# Shaping a minibinder against an mRNA interferase

## The target and its site

The target is an mRNA interferase from Bdellovibrionales, possibly one domain of the full protein. Enzymes of this kind cleave messenger RNA.

Target sequence: MAAILRGQVYFCDLEPTKGREQAGIRPVLIISQEFYNTPSGTVIAMALTSKEPKVSYPLTHEIKSLKLPKRSWVKISQIRILDSQRLSKCLGQLDVAEVNKIVLGLSKLIT

The starting binder has 68 residues: MKAERLLRIARQLVEMLDTGEYTKEELMAKYKQLGEALIAVGGDHELQKYAIALVLEAELRAQERANQ

Structure prediction before any mutation:
């Protein structure tokens, strides 16, 4: 079983949710480190959207360092703790600098 | 109680990351405790995000130190 690394983007089976939450098979960005992912059996991830958001950084960030099928934005506040077994295809990995910018965005929103 | 435990674990992990004083085994054990604590608070999403942000900030600080 391959290690799950920070900055990787995976397809994930998100269970149906009530209201406006995202559901179905959706891409997610892994923000948790391997030292978290392996022993916990989970990942901490941010949802992606291909619908151009009306809001900007630090709420959303357009992915630049990985080519995806559609233009994609990270929804920085939409954090999920997901069982790693729900991850399927890896679509690639963002540059470290881009992941760092995304993490800084979360910090600006929360702290 | 669950909220207090989560924040205590997150702060302990932040201190470990900021000091660099740990074995690999100690770090992995603390990350496992963090995962368990995050699950235990369940639907308190704002608390989860706060604890996650604290740890992620410390990880970023540690990365910056290693890059110098």
């Amino acid at each position: 079983m391959a290690a799950i690394l920070r900055g990787q983007v995976y397809f994930c089976d998100l269970e149906p949710t009530k209201g406006r939450e995202q559901a179905g098979i959706r891409p997610v960005l892994i923000i948790s480190q391997e030292f978290y992912n392996t022993p916990s059996g989970t990942v901490i991830a941010m949802a992606l959207t291909s619908k151009e958001p009306k809001v900007s950084y630090p709420l959303t960030h357009e992915i630049k360092s990985l080519k995806l099928p559609k233009r994609s934005w990270v929804k920085i506040s939409q954090i999920r703790i997901l069982d790693s077994q729900r991850l399927s295809k890896c679509l690639g990995q963002l540059d470290v600098a881009e992941v760092n910018k995304i993490v800084l965005g979360l910090s600006k929103l929360i702290t | 109680m669950k909220a207090e435990r989560l924040l205590r674990i997150a702060r302990q992990l932040v201190e470990m990351l900021d000091t660099g004083e740990y074995t690999k085994e100690e770090l992995m054990a603390k990350y496992k405790q963090l995962g368990e604590a995050l699950i235990a608070v369940g639907g308190d999403h704002e608390l989860q995000k706060y604890a996650i942000a604290l740890v992620l900030e410390a990880e970023l600080r540690a990365q910056e130190r290693a890059n110098q």

The site spans helices, strands and loops of the target. The binder's helix 2 lies against target Phe35, Tyr36 and Pro39. Its helix 3 crosses a nonpolar surface formed by target Ile31, Ile44, Ile79, Ile81, Leu106 and Ile110, with polar contacts to Arg6, Ser77, Asn100, Ser107 and Thr111.

All structures and binding effects here are computed predictions, presumably reasonable guesses, and none has been measured. Each variant is made from the best design so far, called the template, and is compared with it. The template changes only where stated.

## Around target Tyr36, Ile81 and Ile110

L38R+L60D, compared with the template, is predicted to reduce affinity sharply. In the template, binder Leu38 rests against target Tyr36 and Ile81, while binder Leu60, on helix 3, meets target Asn100. The variant has no reliable docked position. Burying charge where leucines sat is probably costly, but either edit could be responsible.

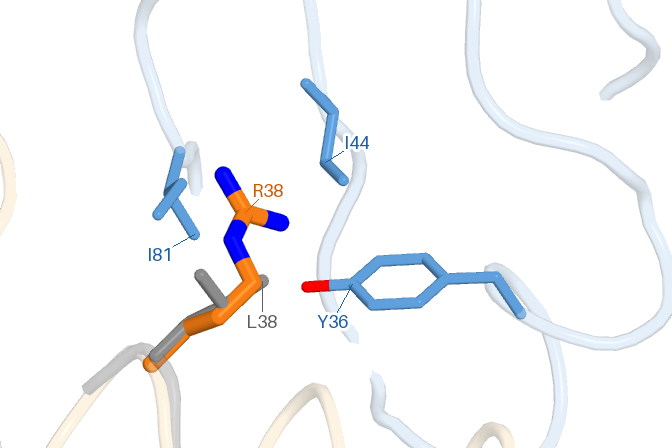
L38R near target Tyr36, Ile44 and Ile81, overlaid on the template's pose, with the old side chain gray, the new one orange and target residues blue. Only one of the repeated predictions is pictured each time, with dashes for its possible hydrogen bonds; the text follows the consensus of the predictions, so the two can differ.

L38G+E59Q on the target: probable severe impairment. Glycine removes the side chain that meets target Tyr36 and Ile81, and it tends to loosen helices. Glutamine removes the charge behind binder Glu59's salt bridge to target Arg6. No convincing complex emerges, and the two effects cannot be separated.

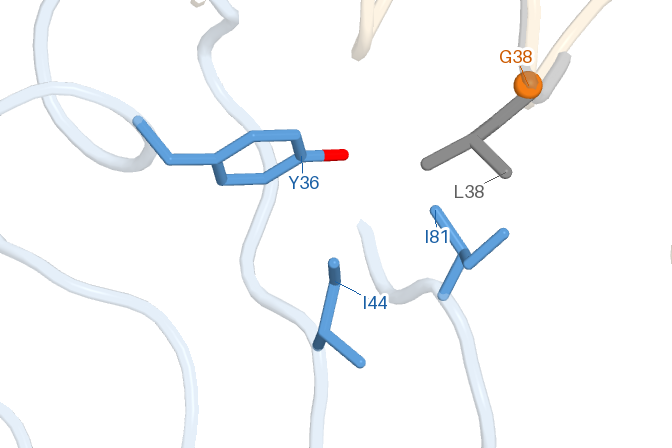
L38G superimposed on the template's pose, with target Tyr36, Ile44 and Ile81.

The predicted binding outcome for I39S+A53W, relative to the template, is a large loss. Binder Ile39 only grazes target Thr42, whereas binder Ala53 sits against target Leu106 and Ile110. Tryptophan may overcrowd a space suited to a methyl group, although the serine could contribute too. The variant's placement is uncertain.

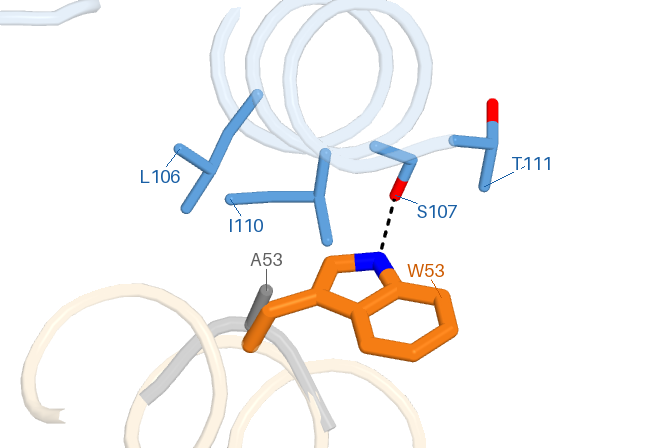
A53W beside target Leu106, Ser107, Ile110 and Thr111.

L38Q is expected to weaken binding greatly, and it leaves no dependable pose. This single edit isolates binder position 38. Glutamine is near leucine in size, but its amide needs hydrogen-bond partners. Together with the arginine and glycine variants, it suggests that target Tyr36 and Ile81 favor a substantial nonpolar neighbor.

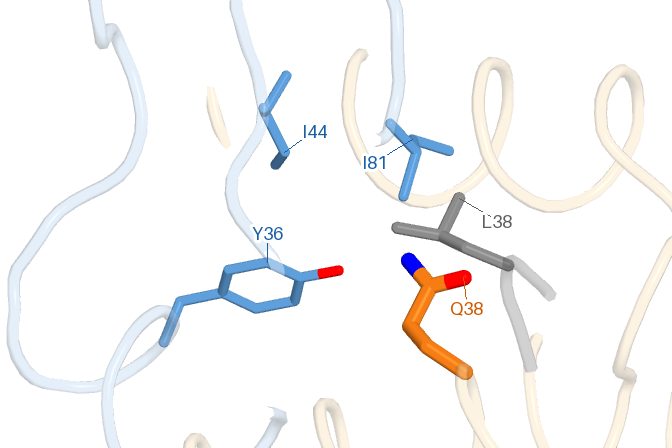
L38Q placed in the template's pose next to target Tyr36, Ile44 and Ile81.

## The start of helix 3

H45R on the target: probable improvement. Binder His45 has no consistent contact across the interface. Arginine reaches target Lys18, Glu21 and Arg80 and forms a salt bridge with Glu21. Its length and positive charge seem to gain more from that pairing than they lose by approaching the likewise positive Arg80. H45R enters the template.

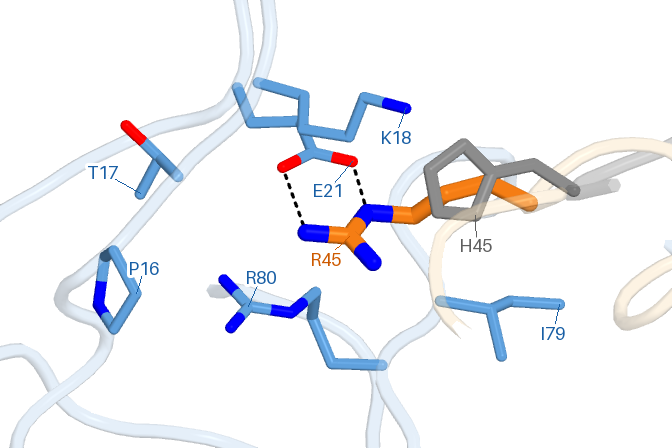
H45R among target Lys18, Glu21, Ile79 and Arg80.

For K49V, the computed outcome against the new template is a large loss. Binder Lys49 hydrogen-bonds to the backbone of target Ser77 and leans on Ile110. Valine touches target Ile79 and Ile110 but cannot supply that bond. Binder Arg45 gains a hydrogen bond to the Ile79 backbone, yet binder Lys24 and Met28 lose target Phe35, and binder Lys32 loses Pro39. The lysine may therefore help position the whole binder.

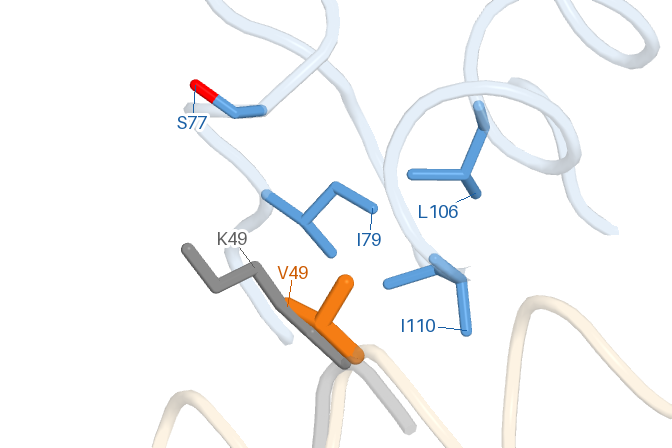
K49V with target Ser77, Ile79, Leu106 and Ile110.

## The middle of helix 2

K32P is predicted to cut affinity steeply. Binder Lys32 lies against target Pro39, and the variant cannot be placed with confidence. Proline lacks the backbone NH that a helix needs for hydrogen bonding, so the damage may come from distorting helix 2 as well as from losing the contact.

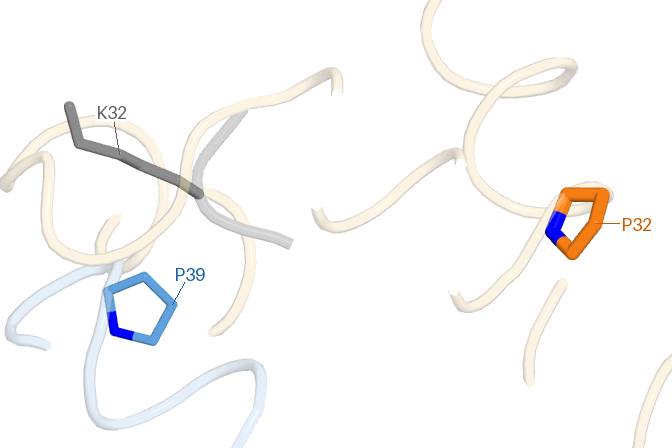
K32P near target Pro39, overlaid on the template's pose.

Y31L on the target: probably a major impairment. Binder Tyr31 nestles against target Phe35 and Tyr36, making an aromatic cluster. With leucine, no trustworthy arrangement is found. Being nonpolar is apparently not enough here, and the tyrosine's ring, hydroxyl or both may matter.

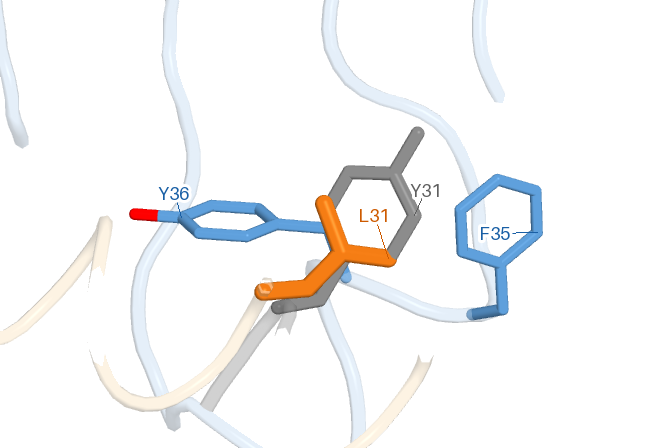
Y31L facing target Phe35 and Tyr36.

## Along the two contact helices

The modelled outcome for R45I+A53Q is a heavy loss relative to the template, with the docking left unresolved. Isoleucine cannot maintain binder Arg45's salt bridge to target Glu21. Glutamine, like tryptophan earlier, adds bulk against target Leu106 and Ile110. A tight space at binder position 53 would fit both results, though neither variant tests it alone.

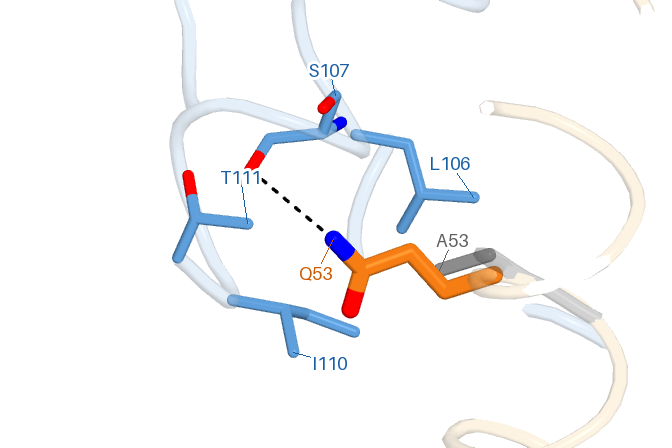
A53Q alongside target Leu106, Ser107, Ile110 and Thr111.

Q48E+E59G is expected to lower affinity by a wide margin. The first edit puts a negative charge where binder Gln48 touches nonpolar target Ile81. The second removes binder Glu59's salt bridge to target Arg6 and its contact with Gln33. Either could explain why no credible pose remains.

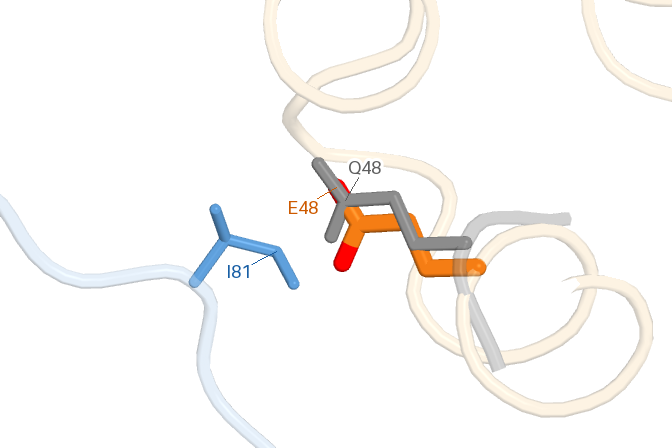
Q48E next to target Ile81.

G43Y+E59Q on the target: probable severe impairment. Binder Gly43, in the loop before helix 3, hydrogen-bonds to target Lys18 through its backbone. Glycine permits turns that tyrosine adopts poorly, so the loop may be strained. Binder position 59 also loses its charge opposite target Arg6 again. The complex is too uncertain to show which matters more.

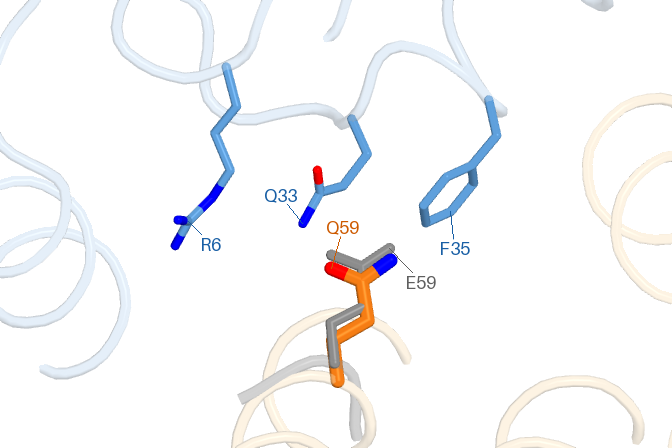
E59Q with target Arg6, Gln33 and Phe35.

The predicted result of K32R+G35L is a large loss, with no well-defined docking. Arginine keeps the charge and roughly the reach of binder Lys32 beside target Pro39. Leucine is the more drastic edit: binder Gly35 just brushes target Tyr36 and Ser40, and a side chain there might hold the helix away. That remains an inference, since the edits come together.

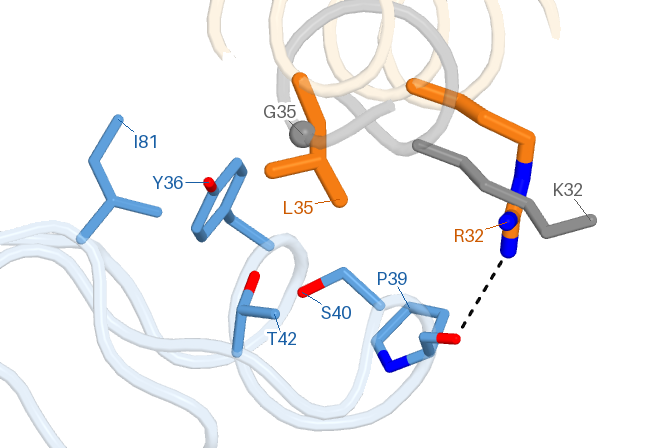
G35L and K32R near target Tyr36, Pro39, Ser40, Thr42 and Ile81.

## Beside target Ile31

L56Q is predicted to reduce affinity drastically. Binder Leu56, on helix 3, presses against target Ile31, and the glutamine variant finds no reliable position. An amide in this nonpolar setting would probably give up its water without finding replacement hydrogen bonds.

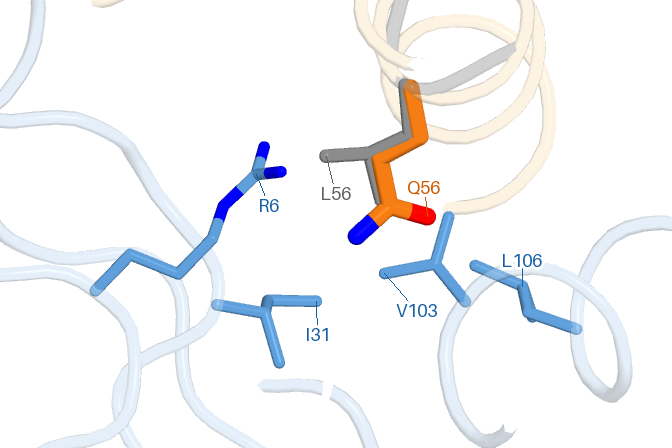
L56Q superimposed on the template's pose, with target Arg6, Ile31, Val103 and Leu106.

I39K+L56M on the target: probable improvement. Binder Met56 keeps the contact with target Ile31 and adds Ser32, Ile44 and Val103, as suits a longer, flexible, nonpolar side chain. Binder Lys39 lies against target Thr42, which isoleucine only skimmed, and hydrogen-bonds to the Ser40 backbone. Both edits add contacts, so neither can claim the gain alone. Both join the template.

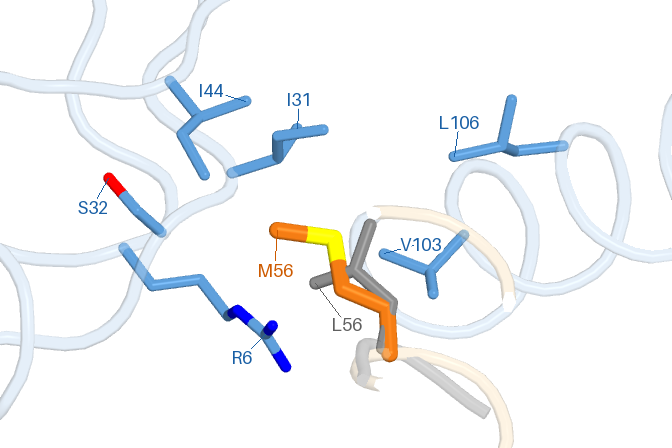
L56M amid target Arg6, Ile31, Ser32, Ile44, Val103 and Leu106.

## The aromatic patch and the far end of helix 3

Against this template, the computed outcome for Y31F+E59Y is a large loss. Phenylalanine retains binder Tyr31's ring beside target Phe35 and Tyr36 but drops its hydroxyl. Tyrosine at binder position 59 replaces the acid facing target Arg6 with a bulky neutral group. No dependable pose results. Every replacement of Glu59 has fared badly, though always alongside another edit.

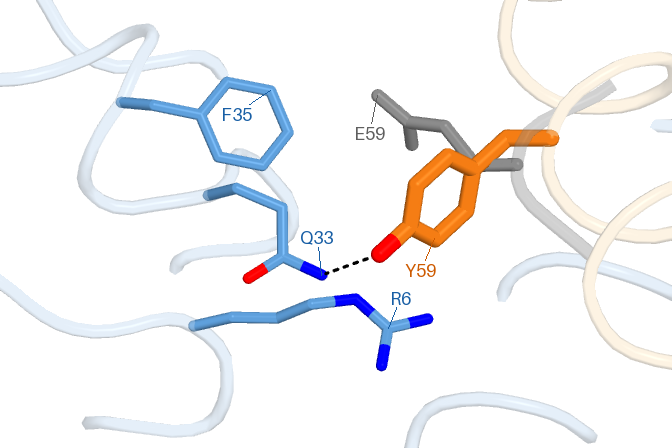
E59Y opposite target Arg6, Gln33 and Phe35.

E57K+L60P is expected to weaken binding severely. Binder Glu57 hydrogen-bonds to target Ser107, which lysine scarcely reaches. Binder Leu60 covers target Asn100, Val103 and Leu104, whereas proline holds no lasting contact and may bend helix 3. Binder Lys49 picks up target Leu106, but binder Lys24 and Leu27 lose Phe35, and binder Leu34 loses Tyr36. The disturbance thus extends to helix 2.

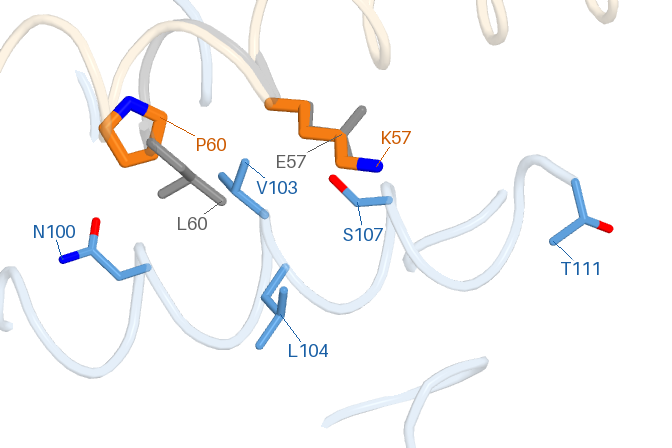
E57K and L60P with target Asn100, Val103, Leu104, Ser107 and Thr111.

L34F on the target: probable wash. Phenylalanine at binder position 34 meets target Tyr36 just as leucine does, while binder Lys39's hydrogen bond to the target Ser40 backbone disappears. The position seems to accept a larger nonpolar group without benefiting from it. The template keeps Leu34.

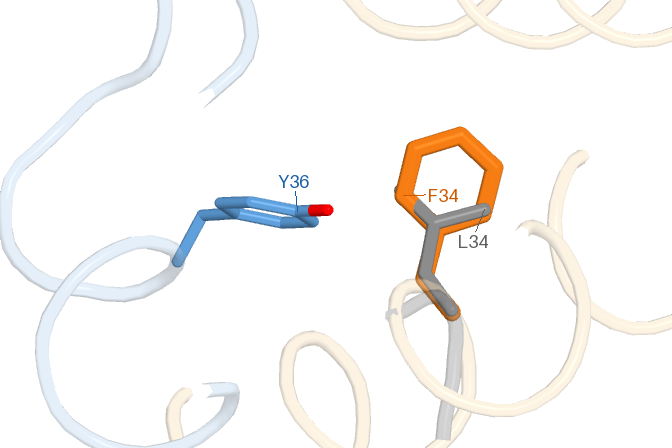
L34F against target Tyr36.

The predicted binding outcome for L17N+L27I, compared with the template, is a gain. Binder position 17, on helix 1, has no regular target contact before or after, and Ile27 touches target Phe35 as Leu27 does. Binder Met28 now reaches target Pro39, while binder Lys39 loses its hydrogen bond to Ser40. Helix 2 may settle differently, but the contacts do not clearly explain the gain. Both edits are carried forward.

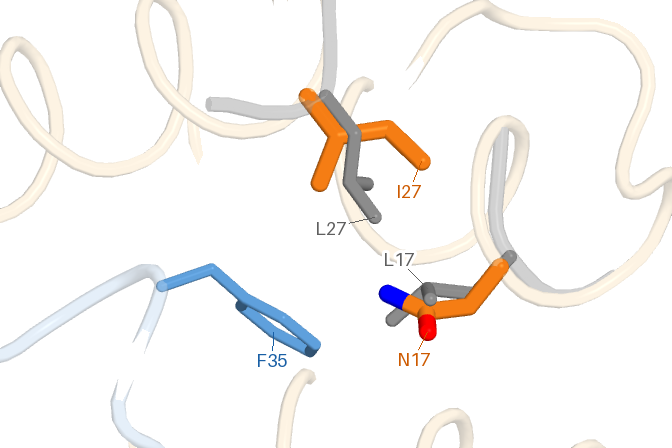
L27I and L17N, shown with target Phe35.

Y31F+M56F is predicted to reduce affinity substantially. Binder Phe31 still meets target Phe35 and Tyr36. Binder Phe56 keeps methionine's contacts with target Ile31, Ser32 and Ile44 and also touches Val103. Elsewhere, binder Met28 loses target Phe35, and binder Glu59 no longer rests on Gln33. A rigid ring at 56 may shift the helices, or the missing hydroxyl at 31 may matter; these local contacts do not settle it.

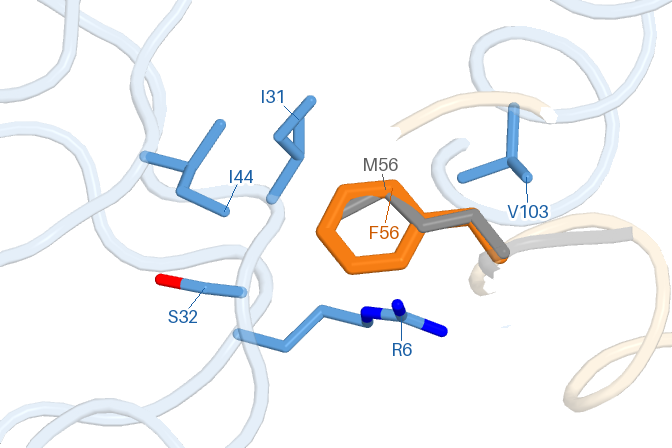
M56F surrounded by target Arg6, Ile31, Ser32, Ile44 and Val103.

## The interface as a whole

The best design overall carries L17N+L27I+I39K+H45R+L56M. It is predicted to bind far better than the starting design, with a confidently modelled interface.

Final sequence: MKAERLLRIARQLVEMNDTGEYTKEEIMAKYKQLGEALKAVGGDRELQKYAIALVMEAELRAQERANQ

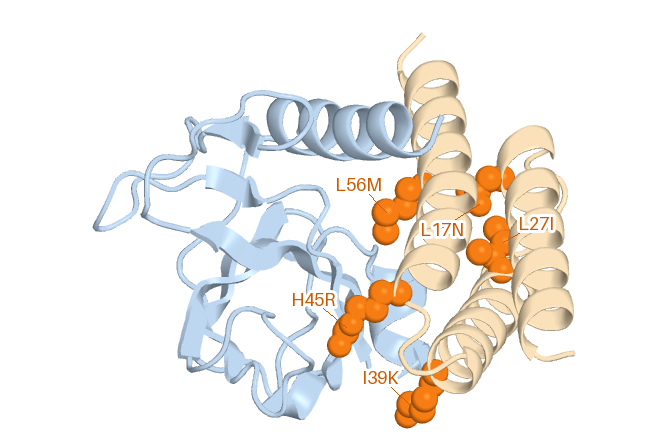
The final complex, with the target pale blue, the binder pale orange and side chains that differ from the start as orange spheres.

On helix 2, the predictions favor covering target Phe35, Tyr36 and Ile81 with tyrosine at binder position 31 and leucine at 38. Isoleucine at 27, methionine at 28 and lysine at 32 complete the surface against target Phe35 and Pro39. Binder position 34 accepts leucine or phenylalanine.

On helix 3, they favor a flexible nonpolar side chain at 56, with methionine reaching target Ile31 and Ile44. They also favor arginine at 45 to pair with target Glu21, and lysine at 49 to reach the target Ser77 backbone. Evidence from paired edits, which is less direct, supports a small Ala53 against target Leu106 and Ile110, Glu57 for target Ser107, Glu59 for target Arg6, and Leu60 beside target Asn100 and Leu104.

The predictions argue against polar side chains at binder positions 38 and 56, shortening Lys49, replacing Tyr31, and prolines in the contact helices. More tentatively, they discourage bulk at Gly35, Gly43 and Ala53, and a rigid ring at 56.